# Designing a minibinder for DNA-3-methyladenine glycosylase II

The target is DNA-3-methyladenine glycosylase II from Alphaproteobacteria.

Target sequence: MAKLTREILRRGVKHLAKKDNDIKMFISKYGLPHLRLRAANFESLVQIICSQQVSTVVASTIFKRIQKLEKQLSPEFISGLSVETLRDTGLSYSKVGYIKGIAGEIVSGKFNLRGLSYLSDEEVVLEMSKQKGIGRWTSQMYLIFALGRPDIWPINDLGVVKGIIGLKKLEQFETGSKEISNLGDMYRPWRSIAARVFWQYQNISKVVSKVEPQLSNSVRD

Starting binder: MSYYAALFEDDVKDPIAVEENEKGPEEVIEDFEKEIEELDDEELRELLREAIRRIKKKHGISD

This is the structural model for those sequences.
Amino acid sequence: MAKLTREILRRGVKHLAKKDNDIKMFISKYGLPHLRLRAANFESLVQIICSQQVSTVVASTIFKRIQKLEKQLSPEFISGLSVETLRDTGLSYSKVGYIKGIAGEIVSGKFNLRGLSYLSDEEVVLEMSKQKGIGRWTSQMYLIFALGRPDIWPINDLGVVKGIIGLKKLEQFETGSKEISNLGDMYRPWRSIAARVFWQYQNISKVVSKVEPQLSNSVRD
Amino acid sequence: MSYYAALFEDDVKDPIAVEENEKGPEEVIEDFEKEIEELDDEELRELLREAIRRIKKKHGISD
């Protein structure tokens, strides 16, 4: 499966705009969404884990502290660190355990992180979710931003759900609602591109003081 | 608690402003206060306290 490029993003947005007038209107006003890609490596996975169940402020600070430990956050380096060194970055005991455990599974060959790029989206979710501390949200963030997969519908992410509700002018829904799940079918095979549009809408729309539903529910695992 | 993909933007955005855009200032303050109670790292607690003070000043919210 080819990793998203700027050109594929542009073609996907053109397709989505033909199918959804709300997306068409948004793109006409604000342009293409950002591509937002990261390397498909252990460091990107660590960054996603840092973001679980904490504010963006805390997550970014913790990850910057981890990055200062070593220029390349390899599984070998991380598996060799003490629990205390990782705890000093502000990671919870649980996240320290997840990160060190995953690093150990990679070093031992039990978890083939590099090999995920050859798997289907569903196979990636299954393989990643075998690791303690990785659920559907983390797997989908890795698929979208590290593997650049074009057709992920990431409705476990609160930001995308708020963006969908706002741009599509829907009644308030909880994450994982059947209506929101079914909505994604119209965006195939470009659901990750659609998600990028909805994330961008959510980031922009609040500045212009639009009337839109505000869900205060936080992260789900 | 937030899973926002804003963490993967290469253009540095003020993470406080991102939270304010999502929830409004009063809700962000409440969520940060709750997070402070759950943290056991005093530097992170103070980071959130400063973020709260900044939000209050920006929006004219009193202590």

Every structure and binding outcome here comes from computation, with nothing measured in the laboratory.

## The first helix and the leading loop

Q: In round 1, what happens with methionine in place of the binder's Glu22?

A: The design ranks better and becomes the baseline, the design on which later rounds build. Glu22, in the first helix, only grazes the target. Met22 rests against the target's Gly159 and Gln202, and its backbone hydrogen-bonds to Lys162. A flexible, nonpolar side chain probably fits this patch more closely than a charged one.

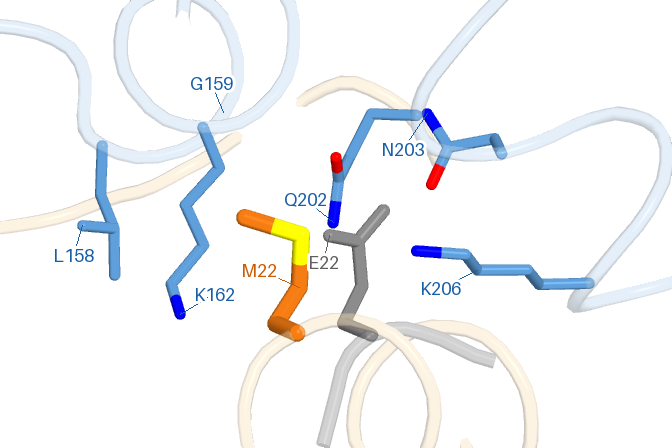
Methionine in place of Glu22 near Gly159, Lys162 and Gln202, with the old side chain gray, the new one orange and target residues blue. Only one of the repeated predictions is pictured each time, with dashes for its possible hydrogen bonds; the text follows the consensus of the predictions, so the two can differ.

Q: Round 2 puts glycine in place of Ser2 and arginine in place of Glu9, both in the binder's leading loop. How does it fare?

A: It ranks worse, and the baseline stays. Ser2's hydrogen bond to the backbone of the target's Gln53 disappears. Glu9 hydrogen-bonds to the target's His34 and forms a salt bridge with Arg36, whereas Arg9 brings a like charge close to Arg36. Either substitution could be responsible.

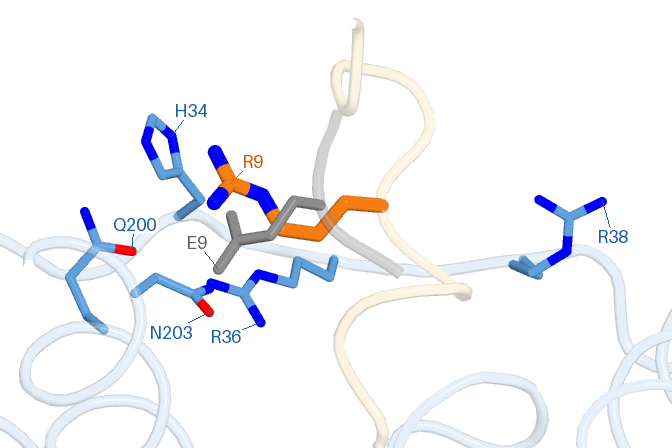
Arginine in place of Glu9, with the target's His34, Arg36 and Arg38.

Q: What does threonine in place of the binder's Ala6 do in round 3?

A: The rank is about the same, so Ala6 remains. Threonine's hydroxyl allows a hydrogen bond to the target's Thr56, which alanine hardly reaches, while the binder's Leu48 loses contact with the target's Val57. An added hydrogen bond need not improve predicted binding.

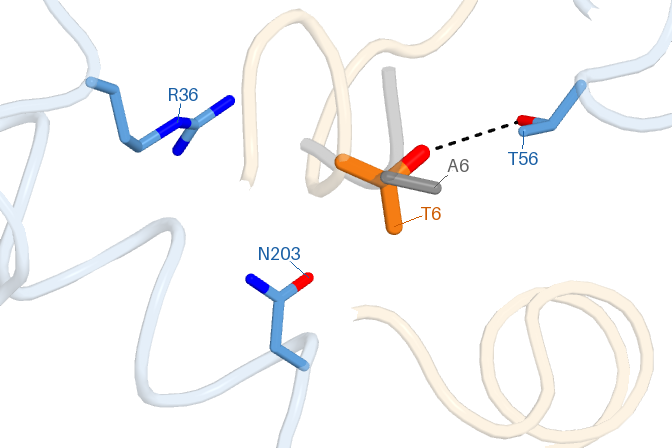
Threonine in place of Ala6, with the target's Arg36, Thr56 and Asn203.

Q: Round 4 tries glutamate in place of Ala17 and aspartate in place of Glu19, in the binder's first helix. What follows?

A: The pair ranks better, and both enter the baseline. Position 17 scarcely meets the target before or after. Asp19 keeps glutamate's contacts with the target's Ser55 and Thr56 and adds a hydrogen bond to the Val57 backbone, while the binder's Val18 settles against Thr56. The shorter acid may suit the backbone amides at the start of this target helix, though neither substitution is tested alone.

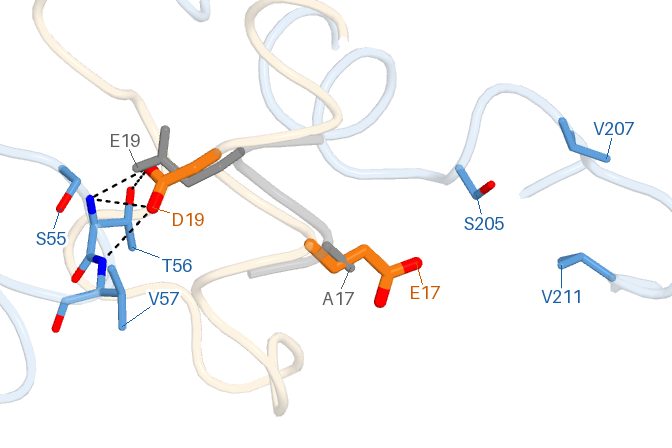
Aspartate in place of Glu19 and glutamate in place of Ala17, with target residues including Ser55, Thr56, Val57 and Ser205.

Q: How does round 5 turn out, with aspartate in place of the binder's Phe8 and alanine in place of Asp19?

A: It ranks far worse and is dropped. Phe8 lies against the target's Arg38, Ser44, Gln47, Ile48 and Phe145; Asp8 trades these for a salt bridge with Arg36. Ala19 has no lasting contact, and the binder shifts position. The new charge pair apparently cannot make up for losing both the aromatic ring and Asp19's hydrogen bonds.

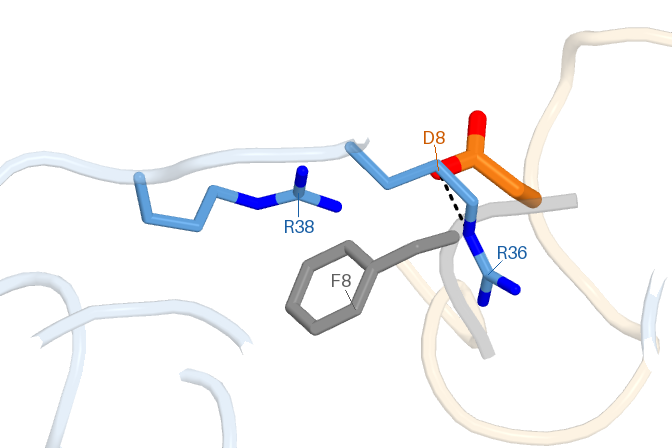
Aspartate in place of Phe8 near the target's Arg36 and Arg38, with the old binder overlaid on the new pose.

## The loop beside the target's Arg36

Q: Round 6 puts phenylalanine in place of the binder's Glu9. What is the result?

A: The rank hardly moves, and the baseline keeps Glu9. Phe9 still lies against the target's Arg36 but cannot keep the salt bridge or the hydrogen bond to His34. The binder's Asp11 now pairs with Arg36, which may compensate.

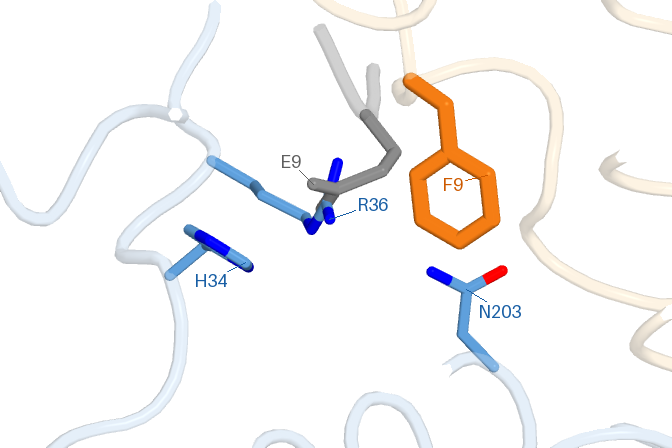
Phenylalanine in place of Glu9, with the target's His34, Arg36 and Asn203.

Q: And glutamate in place of the binder's Asp11, in round 7?

A: This ranks level with the baseline and is not kept. Neither acid holds a lasting contact with the target here, so the extra length probably has little to act on.

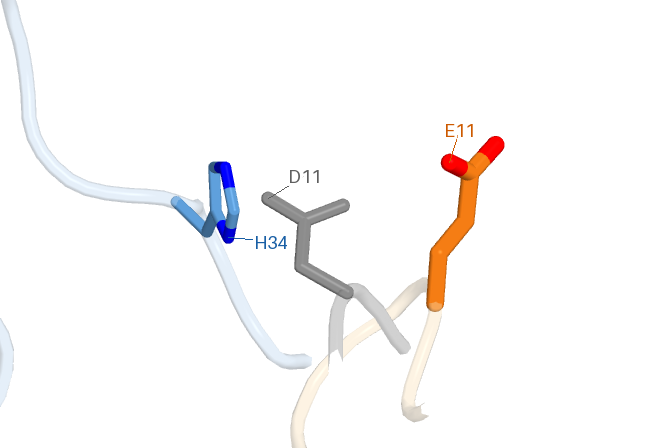
Glutamate in place of Asp11, with the target's His34.

## The patches around the target's Phe145 and Gln202

Q: Round 8 combines serine in place of the binder's Phe8 with glutamine in place of Met22. Where does it land?

A: It ranks worse, leaving the baseline unchanged. Little Ser8 only brushes the target's Arg36, giving up the ring's contacts around Ile48 and Phe145. Gln22 makes a backbone hydrogen bond to the target's Gln202 but lacks methionine's fit against Gly159, Gln202 and Asn203. The binder shifts, plausibly because it loses nonpolar contact at both sites.

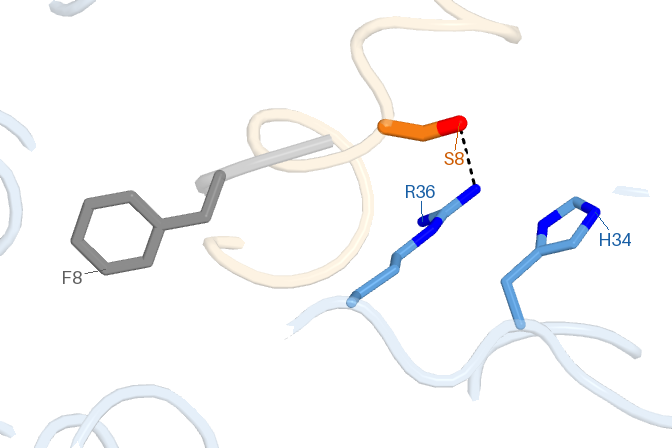
Serine in place of Phe8 near the target's His34 and Arg36, with the old binder overlaid on the new pose.

Q: What comes of aspartate in place of the binder's Met22 in round 9?

A: The design ranks far worse and is discarded. The prediction cannot place the binder reliably, so there are no new contacts to read. This lone substitution suggests that a short, charged side chain poorly suits the surface methionine covers.

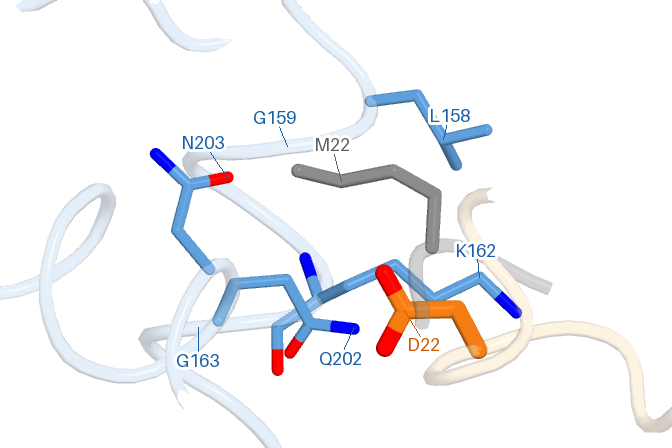
Aspartate in place of Met22 near the target's Gly159, Lys162 and Gln202, with the variant overlaid on the earlier pose.

Q: Round 10 gives the binder leucine in place of Tyr3, asparagine in place of Phe8, tyrosine in place of Met22 and threonine in place of Leu48. How does it compare?

A: It ranks far worse, and none is retained. No dependable binding arrangement emerges. In the baseline, Tyr3 meets the target's Gln52, Gln53 and Trp137, and Leu48, in the third helix, meets Val58. With Phe8 and Met22 also replaced, no single substitution can be blamed.

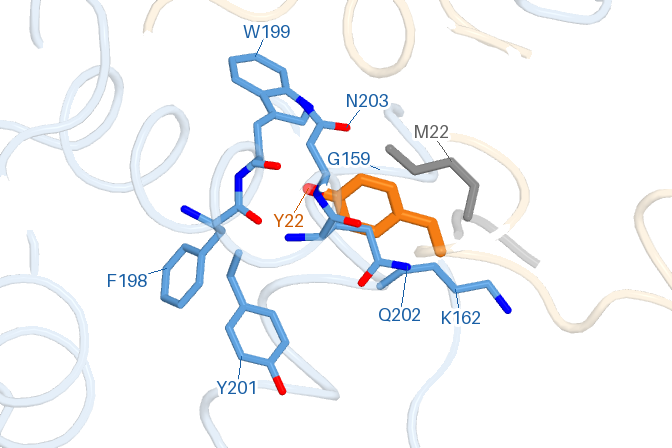
Tyrosine in place of Met22 near the target's Gly159, Trp199 and Gln202, with the variant overlaid on the earlier pose.

Q: In round 11, what about isoleucine in place of the binder's Asn21 and arginine in place of Met22?

A: Together they rank worse, so the baseline holds. Asn21 hydrogen-bonds with the target's Gln202 and Asn203; Ile21 instead leans on Lys206. Arg22 makes a backbone hydrogen bond to Gln202 without methionine's close fit. Either loss may matter.

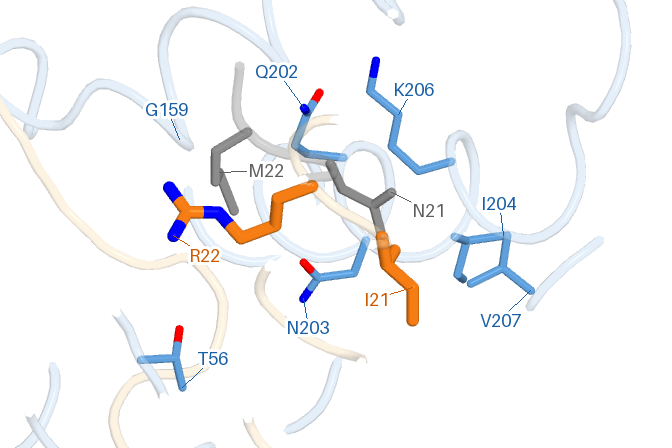
Arginine in place of Met22 and isoleucine in place of Asn21, with target residues including Gly159, Gln202, Asn203 and Lys206.

## The target's arginines and the surface around Thr56

Q: Round 12 uses lysine in place of Glu9 and leucine in place of Asp40, each in a binder loop. What happens?

A: The variant ranks far worse and is set aside. The salt bridges from Glu9 to the target's Arg36 and from Asp40 to its Arg87 both vanish, and the replacements make only glancing contact. The binder's Leu7 and Phe8 also lose backbone hydrogen bonds, although Asp11 picks up Arg36. Since round 6 tolerates losing Glu9, the likelier causes are the added positive charge, the loss of Asp40, or both.

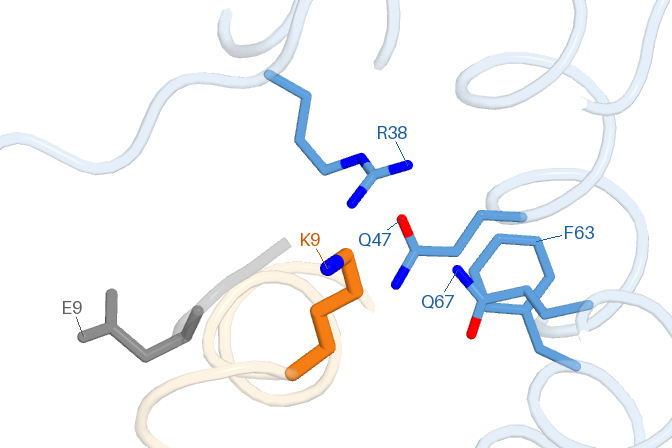
Lysine in place of Glu9 near the target's Arg38 and Gln47, with the old binder overlaid on the new pose.

Q: How does glutamate in place of the binder's Val18 fare in round 13?

A: It ranks worse, and Val18 stays. Glu18 still touches the target's Thr56 and adds a hydrogen bond to Asn203. However, the binder's Leu7 leaves the target's Phe145, and Phe8 loses its backbone bond to Arg38. Similar losses occur in round 6 without harm, so the contacts do not fully explain the drop.

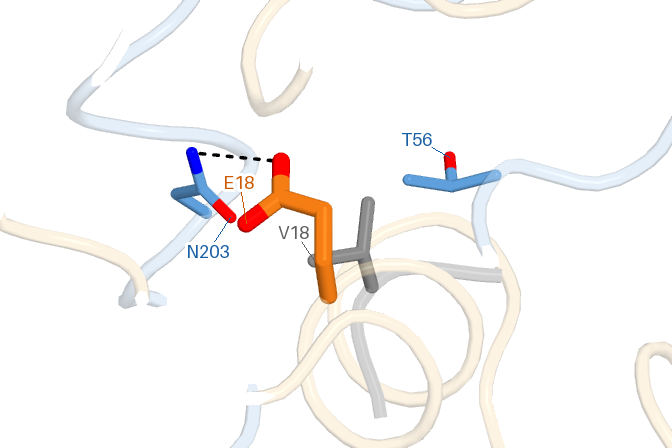
Glutamate in place of Val18, with the target's Thr56 and Asn203.

Q: Round 14 gives the binder threonine in place of Phe8, histidine in place of Glu17, threonine in place of Asp19 and tyrosine in place of Asn21. What is the outcome?

A: The set ranks far worse and is not adopted. The binder's placement is too uncertain to interpret. Glu17 has little contact to lose, so removing the Phe8 ring and the hydrogen-bonding side chains of Asp19 and Asn21 seems the likelier explanation.

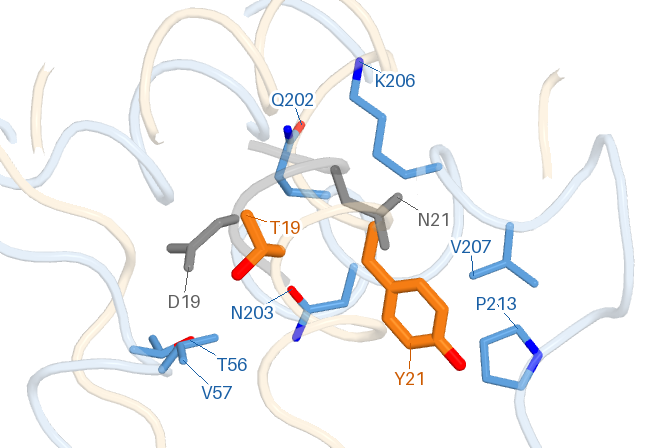
Tyrosine in place of Asn21 and threonine in place of Asp19, with target residues including Thr56, Val57, Gln202 and Asn203.

Q: Round 15 gives the binder threonine in place of Ala6, isoleucine in place of Leu7, phenylalanine in place of Glu9 and tyrosine in place of Phe32. How does it rank?

A: It ranks better, and all four join the baseline. Thr6 hydrogen-bonds to the target's Thr56. Leu7 meets the target's Gln47, Ile48, Met141 and Phe145, whereas Ile7 meets Gln47, Ser51, Ala59 and Ser60. Phe9 spreads across the target's Arg36, Trp199 and Asn203, while the binder's Asp11 takes over the salt bridge. In the second helix, Tyr32 keeps the contact with the target's Ser55 and adds Val57. Thr6 and Phe9 are each neutral alone, so the gain may come from Ile7, Tyr32 or the combination.

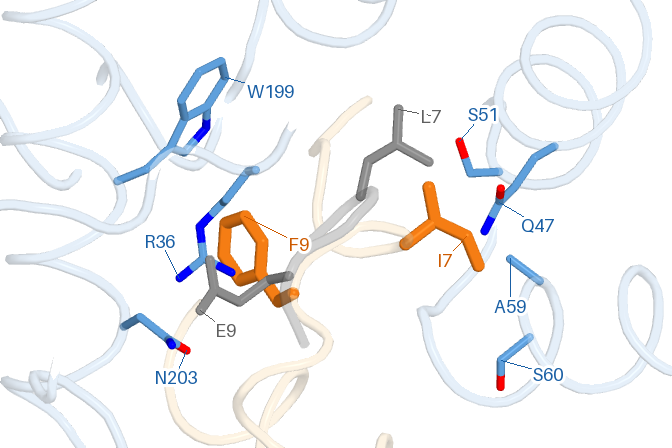
Isoleucine in place of Leu7 and phenylalanine in place of Glu9, with target residues including Arg36, Gln47, Ser51 and Trp199.

## The whole interface

The round 15 design is the best overall and ranks far better than the start, with a confidently predicted interface. It carries the substitutions from rounds 1, 4 and 15.

Final binder: MSYYATIFFDDVKDPIEVDENMKGPEEVIEDYEKEIEELDDEELRELLREAIRRIKKKHGISD

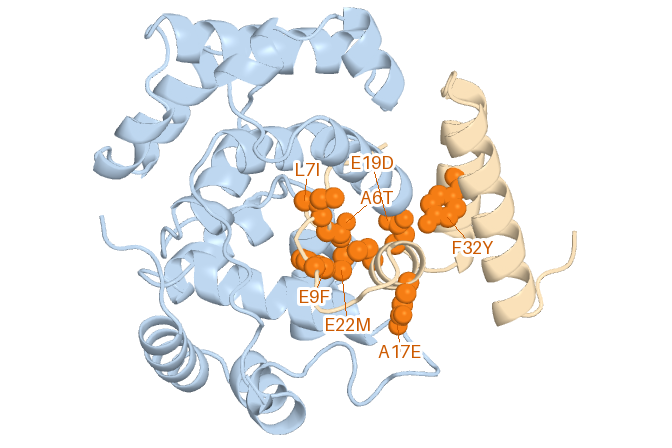
The final complex, with the target pale blue, the binder pale orange and side chains that differ from the start as orange spheres.

The predictions favor methionine at binder position 22, beside the target's Gln202 and Asn203, and disfavor an acid there. They favor keeping aromatic Phe8 against the target's Ile48 and Phe145: every variant lacking it ranks worse, though each carries other substitutions too. In the first helix, the preferred pattern is nonpolar Val18, a short acid at 19 for the backbone of the target's Thr56 and Val57, and hydrogen-bonding Asn21.

The best model also sets Tyr3 against the target's Trp137, and Leu44, Leu47 and Leu48 along the target helix from Val57 to Ile62. Its acids face the target's arginines: Asp10 to Arg38, Asp11 to Arg36, Asp40 to Arg87, and Asp41 and Glu43 to Arg65. None of these pairings is shown to be essential alone.

Binder position 9 accepts an acid or an aromatic ring, while designs with a positive charge there rank worse. Overall, the predictions favor preserving close nonpolar contacts and these acids, and they do not reliably reward an extra hydrogen bond or salt bridge.